# Substitutions in a minibinder against arsenate reductase

The target was arsenate reductase from Lactococcus.

Target sequence: MIKIYFRGGCHSSQRALAWFEKYNLEIQKRQVNRISRDDLLKLLQLSDEGLKDITKRPVKSSAKIKRALDYMETLSFNEALDYILAHPYILQTPIIIKDNNLLIGYSEDEIRRFLPREYRRHQLKTE

Starting binder sequence: NEAAEELEREFRQLLAIWRRLQRRGRKNMRRFRRYLRNGNEGASEELRESFRSFRRYARFLQSGFQEIYERAERVQEEEEERQ

This is the structural model for those sequences.
Amino acid sequence: MIKIYFRGGCHSSQRALAWFEKYNLEIQKRQVNRISRDDLLKLLQLSDEGLKDITKRPVKSSAKIKRALDYMETLSFNEALDYILAHPYILQTPIIIKDNNLLIGYSEDEIRRFLPREYRRHQLKTE
Amino acid sequence: NEAAEELEREFRQLLAIWRRLQRRGRKNMRRFRRYLRNGNEGASEELRESFRSFRRYARFLQSGFQEIYERAERVQEEEEERQ
């Protein structure tokens, strides 16, 4: 089952959701503020750079988010997880998970790895 | 028993993250070997950044393991007090 964490005001999230609908793929969608601790740990299991991969980029972020990211970097492991769960707006969206595959953000090329094998071979039927 | 099961699950989650960090360590070793063969200023700065990032993440994970060990010790002490 493909799971996607999204934010309503996030353009990349909307593009990802539309892409999965276009290919009629079954997904479980949730708002990012409903992310579970277990899924947050799963993101770390699948990320090469840890918290840096799953949070917003500081240079493109508001002062509020920059301060939150700086504070998060001072915390221990469980403190950081608790902080993120309380401040989910610092997470980069969309977050797309299937088994051991993780995609954060929308990438037209990379999102194709979530297509079933038969769709990729047939160069996509719209149904 | 619920406390012990929760600690075991958390330990396995941290181990899974640790395995990802091991992959970064192997990547850093490959970068180090490339630097020794070719030697160049840009590669040196890239390598330094990679080791610093790795060390920071390892310390971050260590804090998680430390907390698990402290909680496990408390669970064991409470069980012994019950006889």

All structures and effects described here were predicted computationally, and none was measured in an experiment.

## 1. Arg24→Trp + Tyr57→Lys + Gly64→Tyr

With Arg24→Trp + Tyr57→Lys + Gly64→Tyr, predicted affinity fell far below that of the starting binder, the initial reference. Binder Arg24 had formed a salt bridge with target Glu49 and a hydrogen bond to the target Asp48 backbone, while Tyr57 lay against target Gly50. The variant could not be placed reliably. Losing these contacts may have contributed, as may crowding where Gly64 had grazed target Phe77.

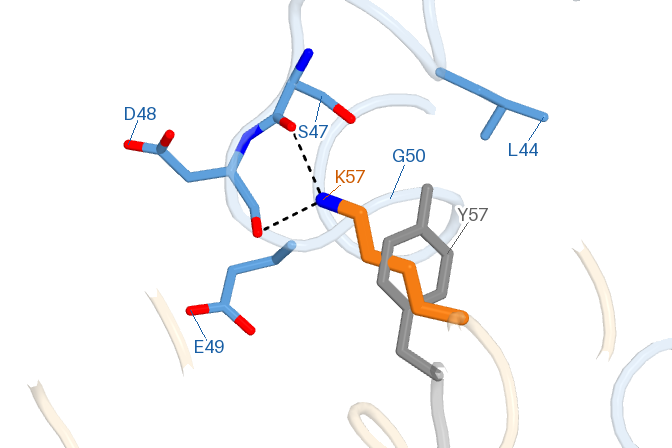
Tyr57→Lys, with the old side chain in gray, the new one in orange and target residues including Glu49 and Gly50 in blue. The close-ups each come from a single predicted structure, whose polar contacts are dashed; a bond that most other predictions lack is treated as absent in the text.

## 2. Arg9→Lys + Phe60→Ile + Glu67→Ile

Arg9→Lys + Phe60→Ile + Glu67→Ile was predicted to be strongly deleterious. In the reference, Arg9 paired with target Asp38, Phe60 nestled among target Leu51, Ser76, Phe77 and Ala80, and Glu67 hydrogen-bonded to target Asn78. Isoleucine probably replaced neither the broad ring nor the carboxylate, although no dependable complex emerged to confirm this.

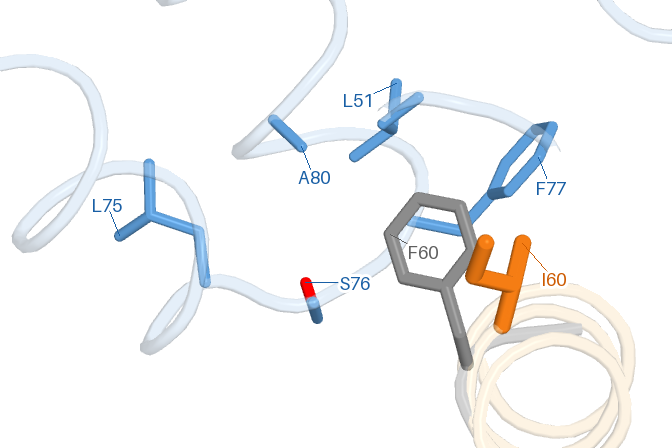
Phe60→Ile, overlaid on the reference pose beside target Leu51, Phe77 and Ala80.

## 3. Gln13→Lys + Ala16→Leu + Arg20→Leu + Tyr57→Asn

The variant Gln13→Lys + Ala16→Leu + Arg20→Leu + Tyr57→Asn was a far poorer predicted binder. Its placement was uncertain. Binder Arg20 had run along target residues 45–48, bonding to the target's Leu46 backbone and Asp48 carboxylate. A leucine side chain can make neither bond, but its effect was not separable from the other substitutions.

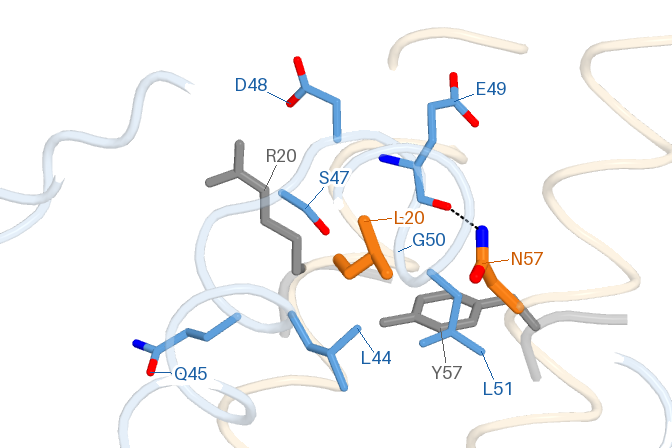
Arg20→Leu + Tyr57→Asn near target Gln45, Asp48 and Gly50.

## 4. Gln13→Leu + Leu14→Val

Gln13→Leu + Leu14→Val underperformed in silico by a wide margin. Binder Leu13 still touched target Leu41 but lost the hydrogen bond to target Asp38, and Val14 still reached target Phe77. Elsewhere, binder Arg20 and Ser53 gained hydrogen bonds, while Glu67 stopped resting against target Asn78. The missing bond at position 13 or the shorter chain at 14 may have outweighed those gains.

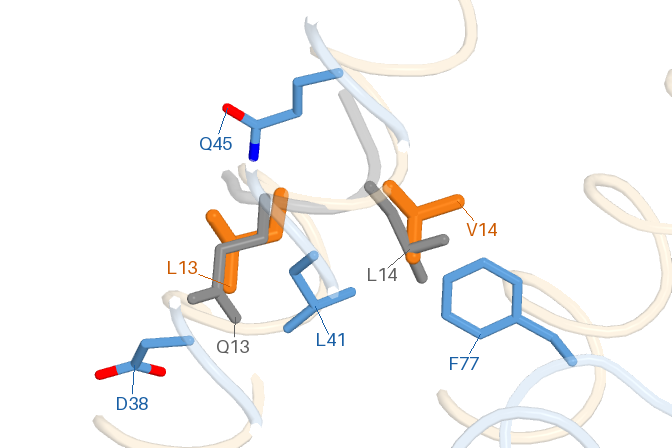
Gln13→Leu + Leu14→Val with target Asp38, Leu41 and Phe77.

## 5. Gln62→Arg + Ser63→Thr + Tyr69→Ala

With Gln62→Arg + Ser63→Thr + Tyr69→Ala, predicted affinity rose, and this variant became the reference. Binder Thr63, like the serine before it, leaned on target Ser76 and hydrogen-bonded to the target Phe77 backbone. Positions 62 and 69 had no persistent target contact before or after, so the contacts did not explain the gain.

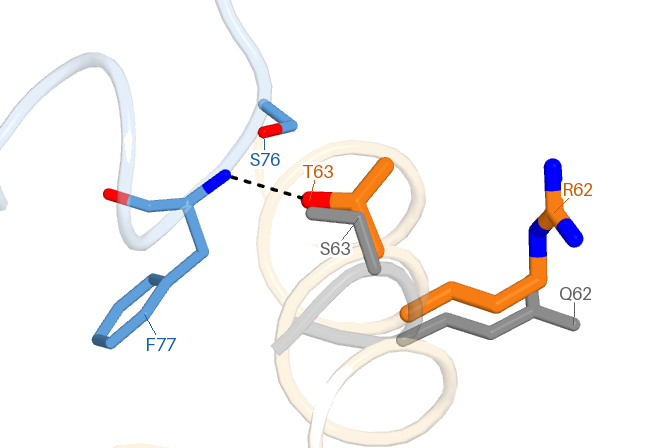
Gln62→Arg + Ser63→Thr with target Ser76 and Phe77.

## 6. Ile17→Phe + Tyr57→Thr + Thr63→His

Ile17→Phe + Tyr57→Thr + Thr63→His produced a much poorer predicted binder, with no well-defined binding mode. Binder Ile17 had fitted against target Leu44, Gln45 and Phe77. Rings at positions 17 and 63 may have been too bulky, and threonine at 57 too short to reach target Gly50.

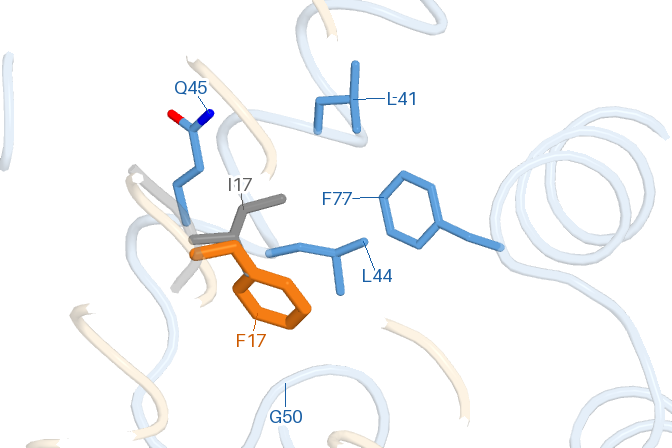
Ile17→Phe among target Leu44, Gln45 and Phe77.

## 7. Ile17→Ala + Glu67→Tyr

Predicted affinity fell steeply with Ile17→Ala + Glu67→Tyr. The new contacts could not be determined. Alanine removed most of a hydrophobic side chain that had met target Leu44 and Phe77, while tyrosine replaced a carboxylate that, in this reference, bonded to target Ser76 and Asn78. Either loss could have mattered.

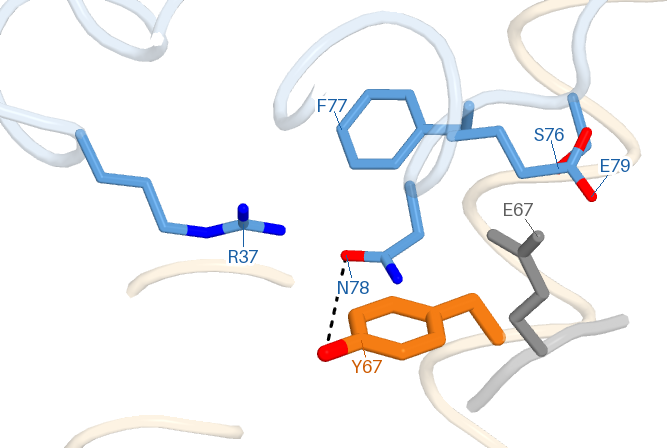
Glu67→Tyr near target Ser76, Asn78 and Glu79.

## 8. Arg9→Phe + Gln13→Pro + Thr63→Tyr + Glu67→Asp

The combination Arg9→Phe + Gln13→Pro + Thr63→Tyr + Glu67→Asp was predicted to be highly deleterious. No reliable complex was obtained. Binder Phe9 lacked the charge that had paired with target Asp38, and proline probably disturbed the first helix. On the second helix, Tyr63 was much larger and Asp67 shorter than the residues that had engaged target residues 76–78.

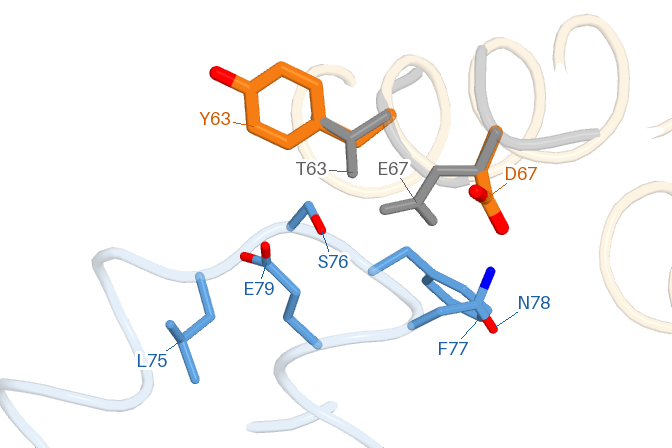
Thr63→Tyr + Glu67→Asp, overlaid on the reference pose beside target Ser76, Phe77 and Asn78.

## 9. Leu14→His + Ala16→Met + Arg20→Lys + Glu67→Lys

In silico, Leu14→His + Ala16→Met + Arg20→Lys + Glu67→Lys greatly underperformed the reference. Its position on the target was unresolved. Plausible causes included a polar ring where Leu14 had met target Phe77, loss of the guanidinium group bridging target Leu46 and Asp48, and charge reversal beside target Asn78.

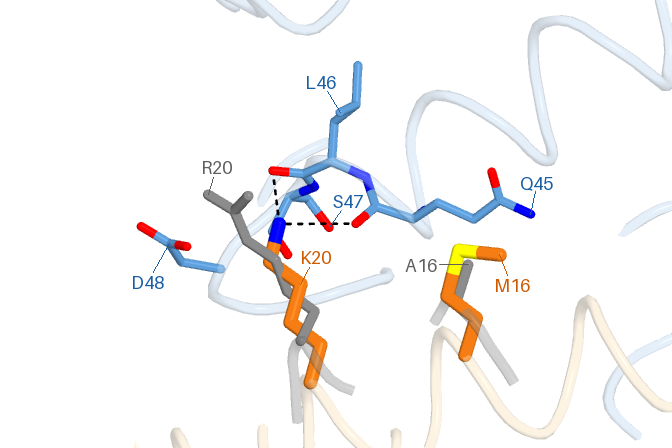
Ala16→Met + Arg20→Lys alongside target Gln45, Leu46 and Asp48.

## 10. Arg24→Tyr + Phe32→Tyr

Arg24→Tyr + Phe32→Tyr was predicted to be beneficial, and both substitutions were carried forward. Binder Tyr24 stayed against target Asp48 and Glu49, exchanging the salt bridge to the latter for a hydrogen bond. Binder Ser53 and Tyr57 also settled against target Glu49, and Arg20 against target Gln45, suggesting a closer fit. Position 32 made no lasting target contact, but its contribution was not isolated.

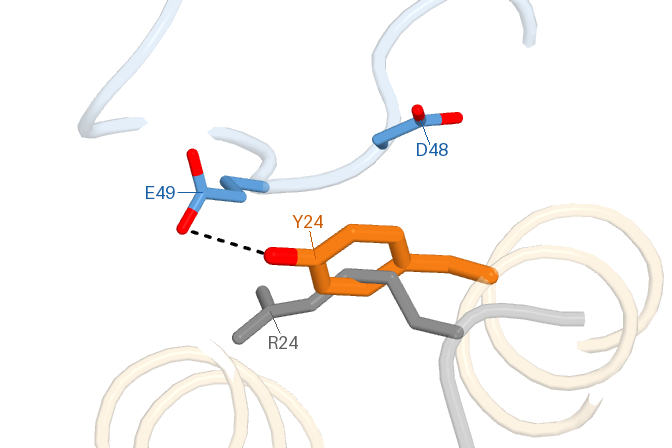
Arg24→Tyr beside target Asp48 and Glu49.

## 11. Tyr57→Met + Leu61→Lys

Introducing Tyr57→Met + Leu61→Lys gave a far poorer predicted binder. Binder Met57 touched target Gly50 and Leu51 instead of Glu49 and Gly50. Lys61 lost the leucine's contact with target Phe77, as did binder Ile17. Uncovering this hydrophobic ring probably cost more than was recovered by a new salt bridge between binder Arg56 and target Glu73.

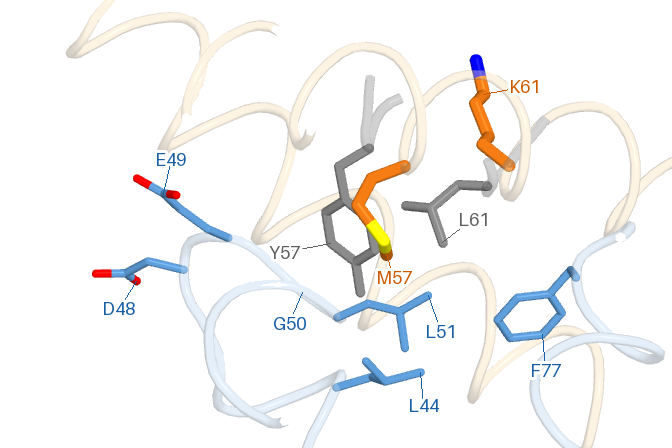
Tyr57→Met + Leu61→Lys with target Glu49, Gly50, Leu51 and Phe77.

## 12. Arg9→Gln + Leu14→Phe + Ala16→Leu + Glu67→Gln

For Arg9→Gln + Leu14→Phe + Ala16→Leu + Glu67→Gln, predicted affinity fell sharply, and the modelled interface was too uncertain to interpret. The glutamines removed charges that had faced target Asp38 and Asn78, while Phe14 may have crowded target Phe77.

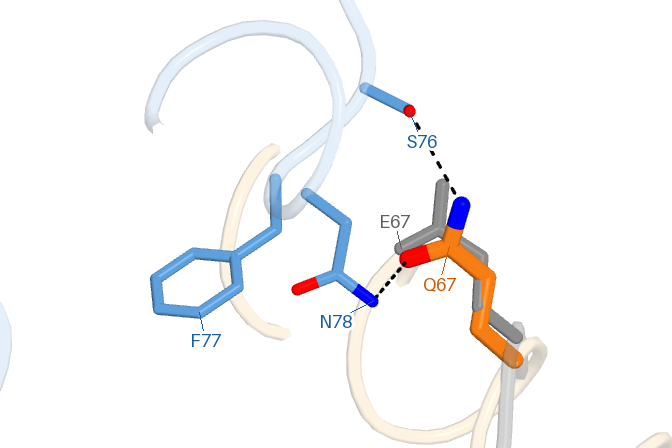
Glu67→Gln near target Ser76, Phe77 and Asn78.

## 13. Tyr24→Trp + Glu67→Asn

Tyr24→Trp + Glu67→Asn was predicted to be severely deleterious. Binder Trp24 remained against target Asp48 and Glu49, but positions 24 and 53 lost their hydrogen bonds to the latter. Asn67 kept a bond to target Asn78 but lost those to its backbone and to target Ser76. This suggested that a short, neutral amide was an inadequate replacement for glutamate.

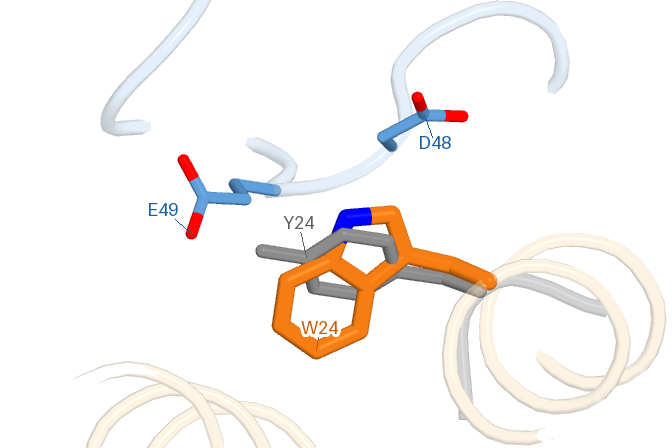
Tyr24→Trp beside target Asp48 and Glu49.

## 14. Asn1→Ser + Asn28→Leu + Glu46→Arg + Ser50→Leu

The variant Asn1→Ser + Asn28→Leu + Glu46→Arg + Ser50→Leu outperformed the reference in silico and replaced it. None of the original residues had consistently touched the target, and afterwards only Leu50 brushed target Glu49. Binder Tyr24 lost its hydrogen bond to that glutamate, suggesting the bond was dispensable. The contacts left the improvement unexplained.

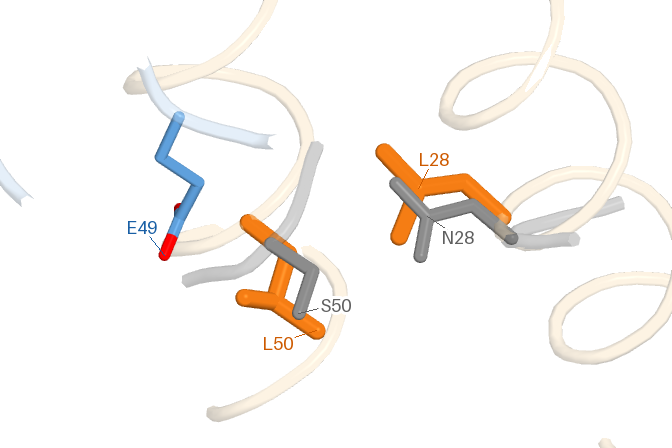
Asn28→Leu + Ser50→Leu with target Glu49.

## 15. Glu5→Arg + Ala16→Leu + Arg82→Leu

Glu5→Arg + Ala16→Leu + Arg82→Leu was predicted to be neutral and was not kept. Binder Leu16 contacted target Gln45 as alanine had, Gln13 gained a backbone hydrogen bond with that residue, and positions 5 and 82 stayed off the interface. Leu16 alone was therefore unlikely to account for trials 3 and 12.

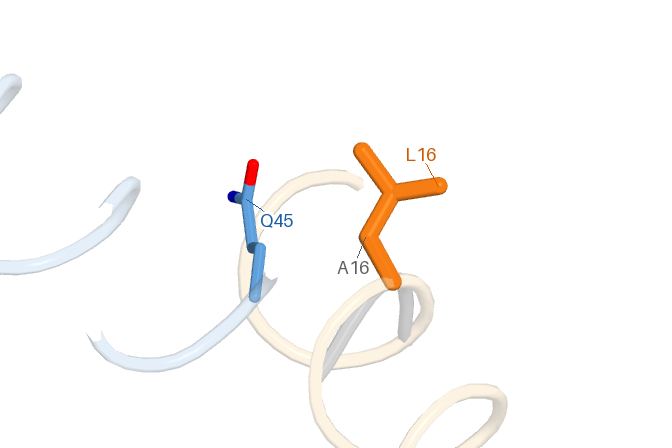
Ala16→Leu beside target Gln45.

## 16. Glu10→Ala + Ala58→Leu

With Glu10→Ala + Ala58→Leu, predicted affinity was essentially unchanged, and the reference was retained. Consistent with this, neither binder position engaged the target steadily before or after substitution.

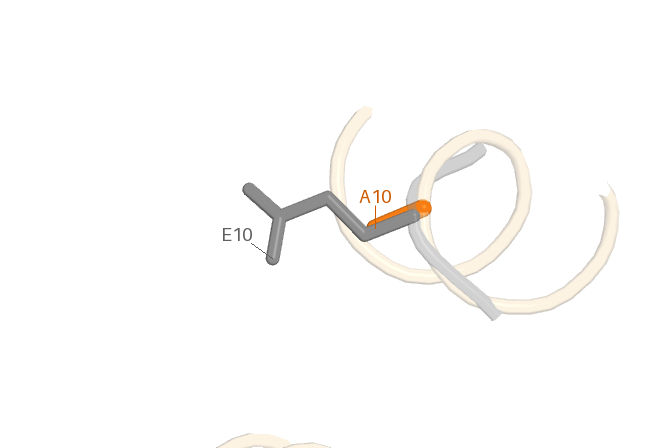
Glu10→Ala, with no target residue near enough to be shown.

## Resulting design

The best design came from trial 14 and also carried the substitutions of trials 5 and 10. It was a far better predicted binder than the start, with a confidently modelled interface.

Final binder sequence: SEAAEELEREFRQLLAIWRRLQRYGRKLMRRYRRYLRNGNEGASERLRELFRSFRRYARFLRTGFQEIAERAERVQEEEEERQ

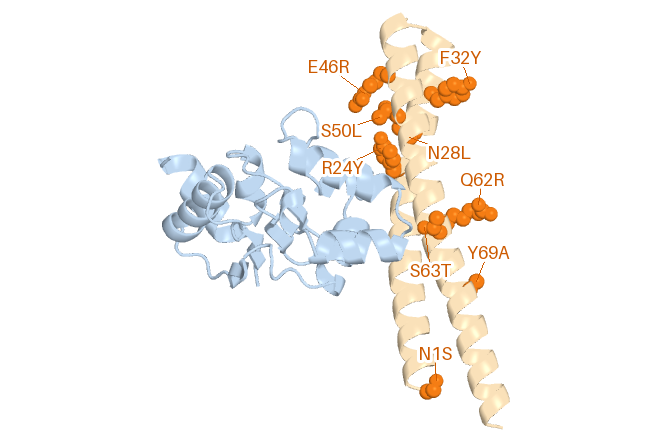
The final complex, with the target in pale blue, the binder in pale orange and side chains differing from the start as orange spheres.

## What the predictions favored

The predictions favored hydrophobic cover of target Phe77 and nearby Leu44 and Leu51, supplied by binder Leu14, Ile17, Phe60 and Leu61. Around this patch, binder Arg9 and Arg20 paired with target Asp38 and Asp48, Gln13 and Ser53 offered hydrogen bonds, and tyrosines at 24 and 57 lay along the target's 48–50 loop. A small hydroxyl residue at 63 and glutamate at 67 suited target residues 76–78.

Because substitutions were always combined, individual preferences remained inferences. The predictions argued against resizing the central hydrophobic residues or making them polar, removing those arginines, placing proline in the first helix or rings at 63, and replacing Tyr57 or Glu67. They favored keeping this core and varying its periphery.